# Side-chain edits in a minibinder for ribosomal RNA small subunit methyltransferase G

Target, ribosomal RNA small subunit methyltransferase G from Paracoccus: MTDVSRETKALAAYAALLRKWNPAINLVSPKTLDQIETRHVADSRALVAVAADAFGSWLDIGSGGGLPGLVVAIMRPDLTVTLVESDHRKSSFLRTAIRELGLENASVITGRVEHLDALFAANISARALAPLPLLMAYVARHLTASGRAWLMKGRNWRTEVSEARREWNFDLITHPSPTEPDAAILEITGIRHV

Starting binder, 87 residues: MDDLDYEALRRMSAAEAAAAVKRSELFRAFVRAARRGPAYLLMYFYDPDGEKVGRLGIRRLDVDIFLELALERAEELGLRYRFEVRR

Folding the sequences together gives this model.
Amino acid sequence: MTDVSRETKALAAYAALLRKWNPAINLVSPKTLDQIETRHVADSRALVAVAADAFGSWLDIGSGGGLPGLVVAIMRPDLTVTLVESDHRKSSFLRTAIRELGLENASVITGRVEHLDALFAANISARALAPLPLLMAYVARHLTASGRAWLMKGRNWRTEVSEARREWNFDLITHPSPTEPDAAILEITGIRHV
Amino acid sequence: MDDLDYEALRRMSAAEAAAAVKRSELFRAFVRAARRGPAYLLMYFYDPDGEKVGRLGIRRLDVDIFLELALERAEELGLRYRFEVRR
Repeated sequence: MTDVSRETKALAAYAALLRKWNPAINLVSPKTLDQIETRHVADSRALVAVAADAFGSWLDIGSGGGLPGLVVAIMRPDLTVTLVESDHRKSSFLRTAIRELGLENASVITGRVEHLDALFAANISARALAPLPLLMAYVARHLTASGRAWLMKGRNWRTEVSEARREWNFDLITHPSPTEPDAAILEITGIRHV
Repeated sequence: MDDLDYEALRRMSAAEAAAAVKRSELFRAFVRAARRGPAYLLMYFYDPDGEKVGRLGIRRLDVDIFLELALERAEELGLRYRFEVRR
């Protein structure tokens, strides 16, 4: 089986798992179930495309149903991916998905990211976990000095950046999202307290 | 190496521009590279002042999903762009 064929089958199997488990544990909005591939997975694939030059360790915080963390693990088997999720049912889903998809590069920590000792990740991703000012504290704790954060933000991202700038200095690249017109993928480096 | 006419692309619809990119020597080079190992069609975005404002690494598998959408997004945001093949 080619790497392209394996990746395609894994993404399809992951979408099927999301559909299967969603009625029980609410991994995505029920209104968007018909759009798992075209919205939820595609947004995460866009993040992987933005982060094409990433290497090393990858920490996905507040992983939920594994968006974007499991998509990163599927598309980038060369990265070591750790998913942090505090909800026991969601973390059990993540472990099941890792096993069924055969993902040797992924692992799950069940817990609250703010309660963990620093994980020293080269890359950190987050989607819908917290407003940017609070999220910066989580990222700063777990990111290596030369690391990069890849934060998926919606229509209010400019306001959230302004608010975060009150407490934090950081370098920022605002990658346009190919899938969401008003959204951005924030690449953040050099995080320092004001 | 880059055989694309970016002024012409900007006058096309996103669908027409995507088709033109797919017919280019640049894209054929990308397809050849992707057969040999990991490769990307990198799309760099620039604001009107020429400052780089982002990038997208499009794998062969992602072309049918992202190329047209990325071209449409660049038009909507008034961004210029360049393509490059990268391993």

The site spans the target's helical residues Glu7, Arg45, Ala46 and Ala49, a loop bearing Ala52 and Asp53, and the stretch from His175 to Pro181. The binder meets it mainly with strands 1 and 2 and helix 4. All structures and outcomes here are computed, and none has been tested experimentally. Each step edits the working design, the best one so far.

## Step 1: Phe66Tyr

Binder Phe66, in helix 4, packs against target Arg45, Ala46 and Pro178. Carrying Phe66Tyr, the binder is predicted to bind far worse than the working design. No reliable complex emerges, and Phe66 stays. The added hydroxyl may be hard to accommodate against this largely nonpolar patch.

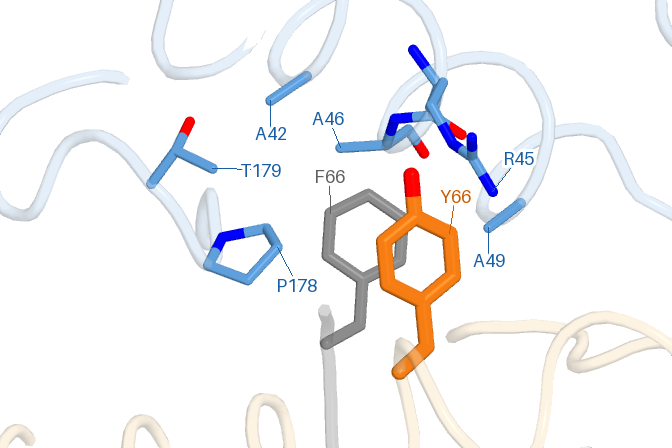
Phe66Tyr near target Arg45, Ala46 and Pro178, with the old side chain gray, the new one orange and target residues blue. In every panel, a dashed line is a polar contact in that particular model; some don't hold up in repeat predictions, and the text doesn't count them.

## Step 2: Leu69Ile

Binder Leu69, also in helix 4, only grazes target Pro178. The Leu69Ile variant's affinity is estimated to be far below the working design's. Its placement is uncertain, and the edit is dropped. So slight a contact does not explain the loss, although isoleucine's branch near the backbone may suit the helix less well.

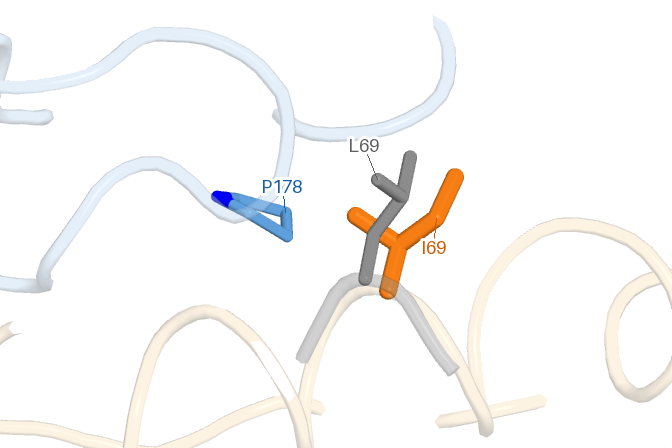
Leu69Ile beside target Pro178.

## Step 3: Asp62Ile

Binder Asp62, in helix 4, forms a salt bridge with target Arg45. The predicted effect of Asp62Ile is much weaker binding. The binder has no dependable position on the target, plausibly because isoleucine cannot pair with the arginine's charge. Asp62 is retained.

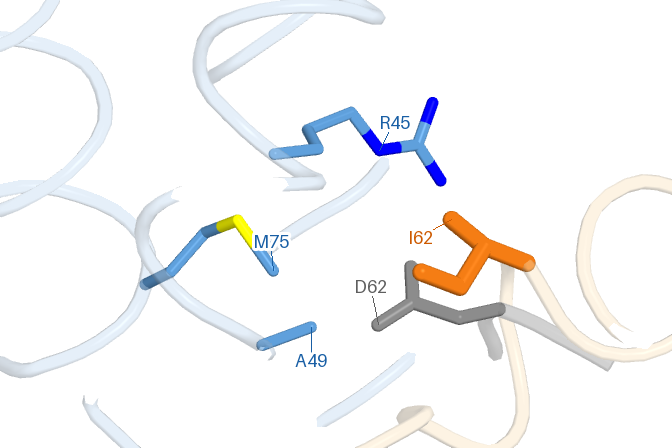
Asp62Ile near target Arg45, Ala49 and Met75.

## Step 4: Phe66Val

This edit puts valine in place of the binder ring that rests on target Arg45, Ala46 and Pro178. With Phe66Val, the binder ends up binding far worse in the prediction. No convincing arrangement is found, and the edit is discarded. Valine is nonpolar but probably too short to reach the patch.

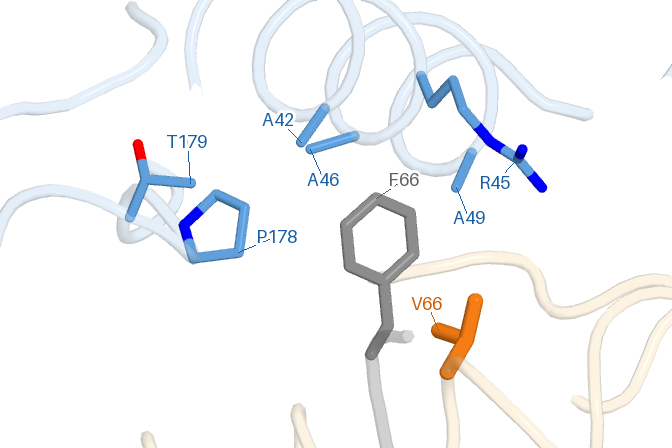
Phe66Val near target Arg45, Ala46 and Pro178.

## Step 5: Leu69His

Histidine replaces binder Leu69 at its marginal contact with target Pro178. Carrying Leu69His, the binder is expected to bind much more weakly than the working design. The complex is poorly defined, and Leu69 remains. Since both a polar ring and a nonpolar isomer fare badly, leucine's particular shape may matter, perhaps within the binder itself.

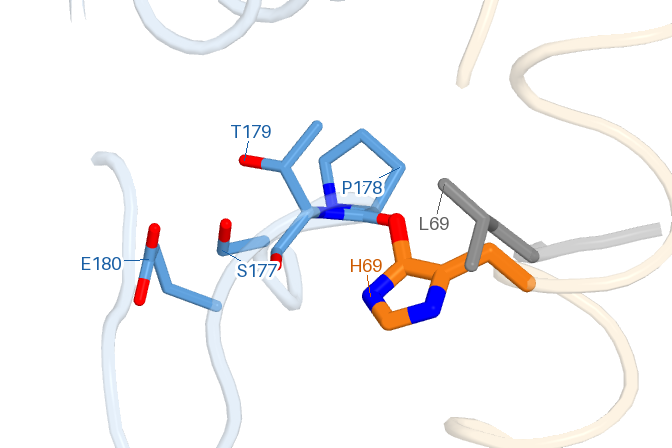
Leu69His beside target Ser177 to Glu180.

## Step 6: Leu42Trp

Binder Leu42, in strand 1, makes no consistent contact with the target. The Leu42Trp variant's affinity is estimated to be far higher than the working design's. Tryptophan packs against target Ala52 and Asp53, and binder Leu56 gains contact with target Val50. The broad indole ring probably spans a gap that leucine leaves open. This variant becomes the working design.

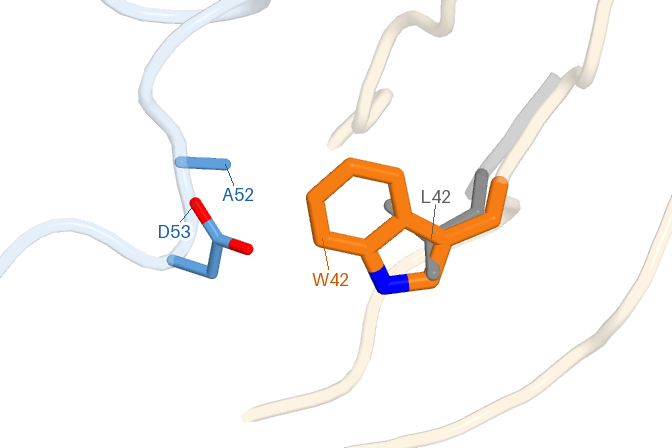
Leu42Trp beside target Ala52 and Asp53.

## Step 7: Arg73Gln

Binder Arg73, in helix 4, hydrogen-bonds to the target backbone at Ser177 and Pro178 and packs against Pro181. The computed effect of Arg73Gln is a large weakening of binding. Glutamine still touches Pro181 and bonds to the backbone at Ser177, Glu180 and Pro181. Binder Leu79 gains target Pro176, while binder Leu69 loses target Pro178. A neutral amide may hold the loop's carbonyls less well than arginine's charged tip, and Arg73 stays.

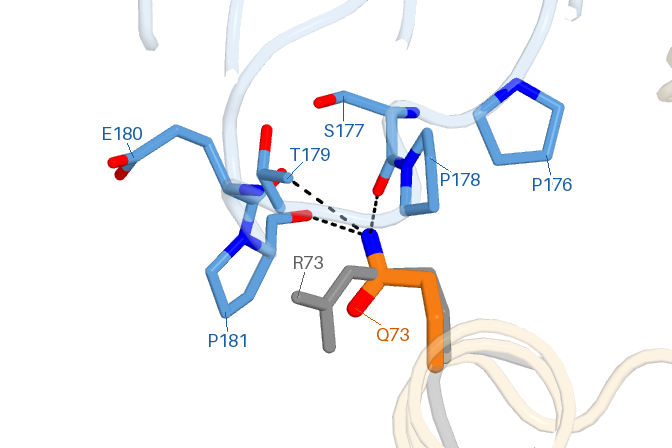
Arg73Gln beside the target loop from Pro176 to Pro181.

## Step 8: Gly54Phe

Binder Gly54, in strand 2, lightly brushes target Ile173, His175 and Pro176. With Gly54Phe, the modelled binder ends up binding far worse. It has no trustworthy placement, so the edit is set aside. A ring may not fit here, or the backbone may need glycine's flexibility.

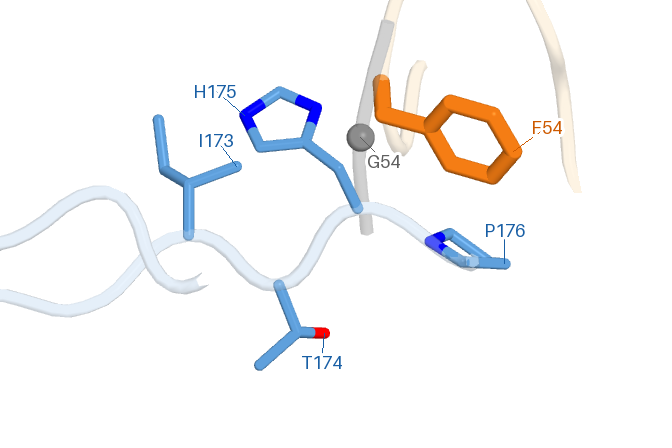
Gly54Phe beside target Ile173 to Pro176.

## Step 9: Arg59Tyr

Binder Arg59, in a loop, forms a salt bridge with target Glu7 but lies near the similarly charged target Arg45. Carrying Arg59Tyr, the binder is predicted to bind far worse than the working design. The complex is unresolved, and Arg59 is kept. Losing the salt bridge presumably outweighs any relief from repulsion.

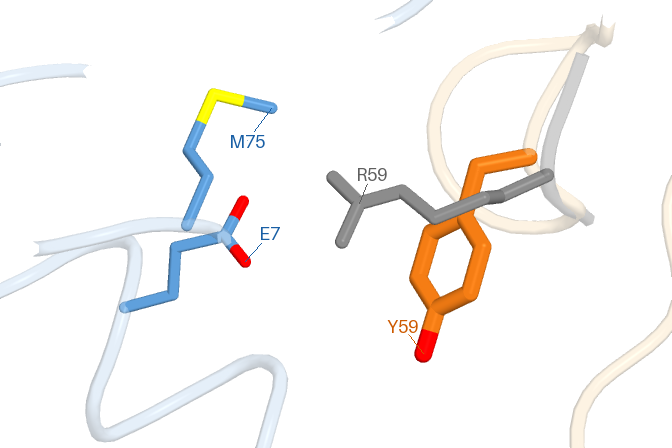
Arg59Tyr, laid onto the earlier design's pose, near target Glu7 and Met75.

## Step 10: Leu77Val

Binder Leu77, in helix 4, just reaches target Pro176. The Leu77Val variant's affinity is estimated to be lower than the working design's. Valine makes no persistent target contact, although binder Leu79 now meets Pro176. Shorter reach or a poorer fit in the helix could be responsible. The edit is not carried forward.

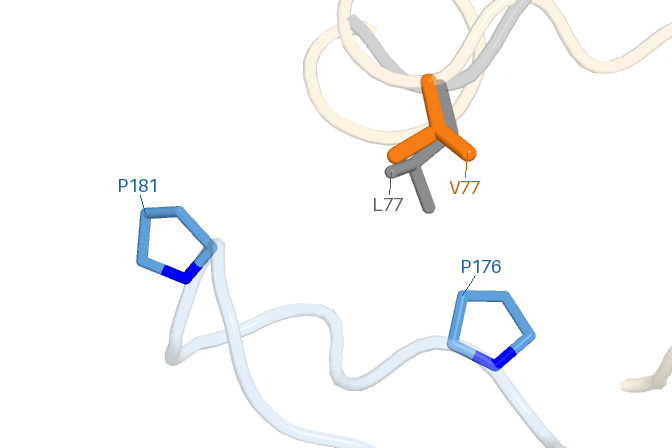
Leu77Val near target Pro176 and Pro181.

## Step 11: Ile65Phe

Binder Ile65, in helix 4, makes only glancing contact with target Arg45. The predicted effect of Ile65Phe is stronger binding. Phenylalanine packs against target Ala42 and Arg45, and its flat ring probably covers this helix surface more fully.

Other contacts shift too. Binder Arg73 takes up packing on target Pro178 as binder Leu69 gives it up. Binder Arg59 is no longer close to target Arg45, while binder Asp62 nears the like charge of target Glu7. The working design now carries Leu42Trp+Ile65Phe.

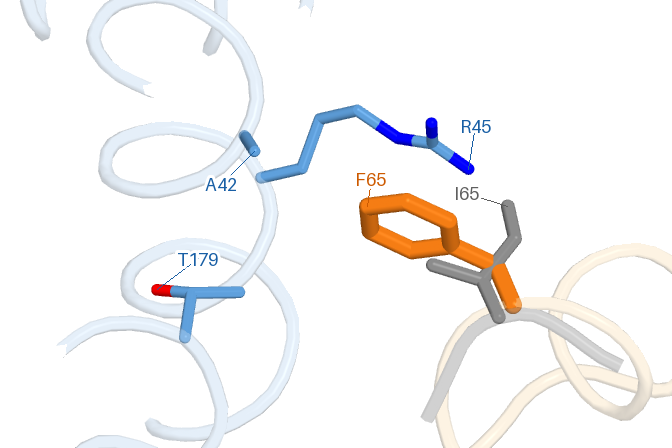
Ile65Phe near target Ala42, Arg45 and Thr179.

## Step 12: Arg73Gln

With Phe65 present, binder Arg73 bonds to the target backbone at Ser177 and Pro178 and packs against Pro178 and Pro181. As for Arg73Gln in this setting, the binder ends up with weaker predicted binding. Glutamine bonds to the backbone at Ser177 and Pro181 and packs against both, as well as Pro178. As in step 7, the Pro178 hydrogen bond is lost, suggesting that arginine's reach and charge suit this loop. Arg73 remains.

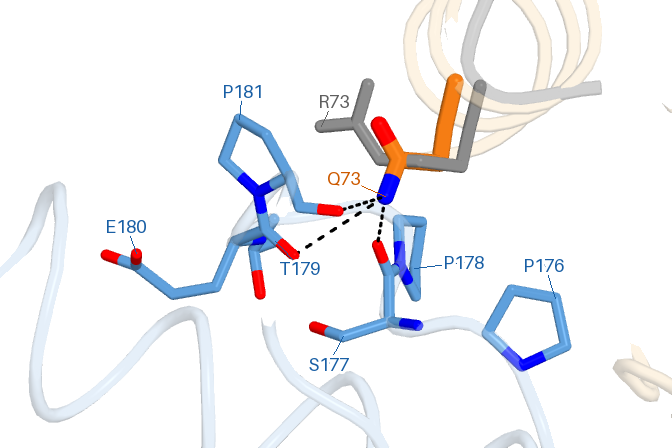
Arg73Gln beside target Pro176 to Pro181.

## Step 13: Leu56Phe

Binder Leu56, in strand 2, packs against target Ala49, Val50 and Pro178. Carrying Leu56Phe, the binder is expected to bind worse than the working design. Phenylalanine keeps those contacts and adds target Ala46, but binder Phe66 loses its contact with target Ala49. The two rings may compete for one space, and Leu56 is retained.

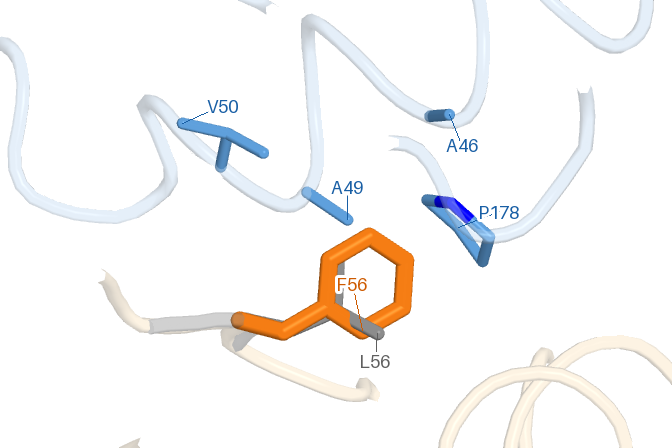
Leu56Phe among target Ala46, Ala49, Val50 and Pro178.

## Step 14: Phe66Leu

Binder Phe66 now packs against target Arg45, Ala46, Ala49 and Pro178. The Phe66Leu variant's affinity is estimated to be close to the working design's. Leucine keeps only Pro178, so a ring appears dispensable here. Leucine is longer than valine and lacks tyrosine's hydroxyl, which may explain the tolerance. However, those edits were made without Trp42 and Phe65, which could cushion this one. With no clear gain, Phe66 stays.

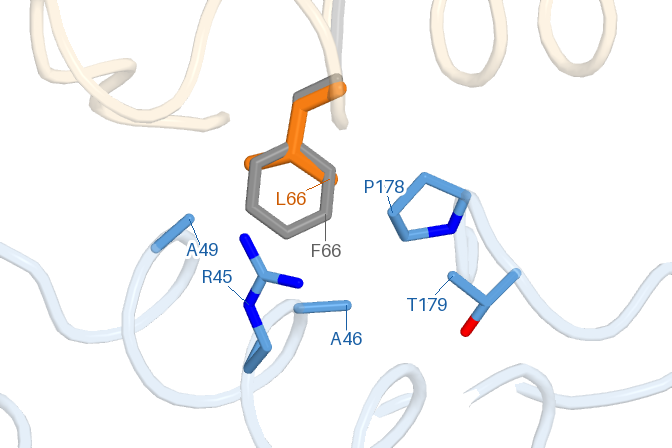
Phe66Leu near target Arg45, Ala46, Ala49 and Pro178.

## Step 15: Tyr40Phe

Binder Tyr40, in strand 1, rests against target Ala52. The expected effect of Tyr40Phe is that binding gets neither stronger nor weaker. Phenylalanine keeps the contact, suggesting that the hydroxyl contributes little. The working design is unchanged.

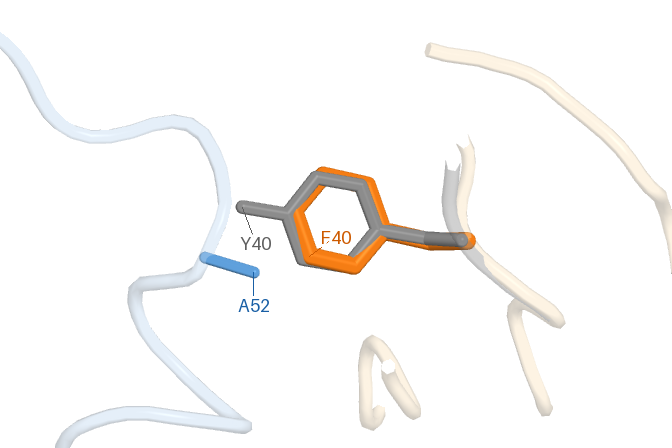
Tyr40Phe beside target Ala52.

## The resulting design

The best design overall carries Leu42Trp+Ile65Phe. Its interface is modelled with confidence, and it is predicted to bind far better than the starting binder.

Final binder: MDDLDYEALRRMSAAEAAAAVKRSELFRAFVRAARRGPAYLWMYFYDPDGEKVGRLGIRRLDVDFFLELALERAEELGLRYRFEVRR

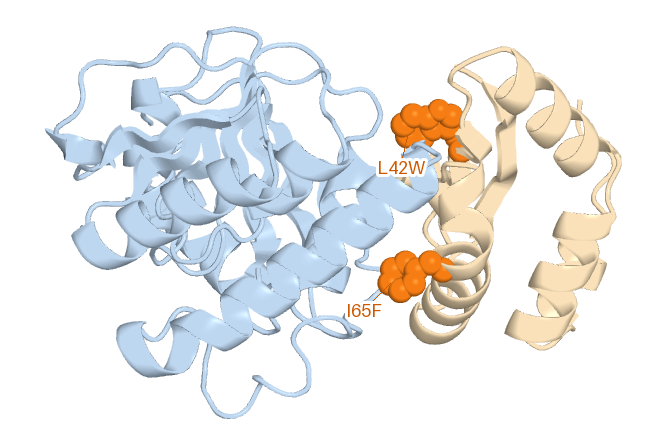
The whole final complex, with the target pale blue, the binder pale orange and the side chains that differ from the start as orange spheres.

## What the target wants from a binder

The predictions favor aromatic side chains at two binder positions that initially make little or no contact: tryptophan at 42, against target Ala52 and Asp53, and phenylalanine at 65, against target Ala42 and Arg45. Around target Ala49 and Pro178, they favor leucine at binder position 56 and phenylalanine or, in the final design, leucine at 66. Either tyrosine or phenylalanine serves at 40.

They also favor keeping binder Asp62 opposite target Arg45, binder Arg59 opposite target Glu7, and binder Arg73 on the backbone of target Ser177 and Pro178. Binder Arg55 bridges target Asp53 and Glu187, binder Gly57 shares a backbone hydrogen bond with target Ala49, and binder Phe45 and Leu79 cover target Pro176, but no edit tests these positions.

In the binder, the predictions argue against removing the charge at 59, 62 or 73, adding a ring at 54 or 56, and placing tyrosine or valine at 66. Light contact does not make a position free to change, since every tested replacement of Gly54, Leu69 and Leu77 weakens predicted binding.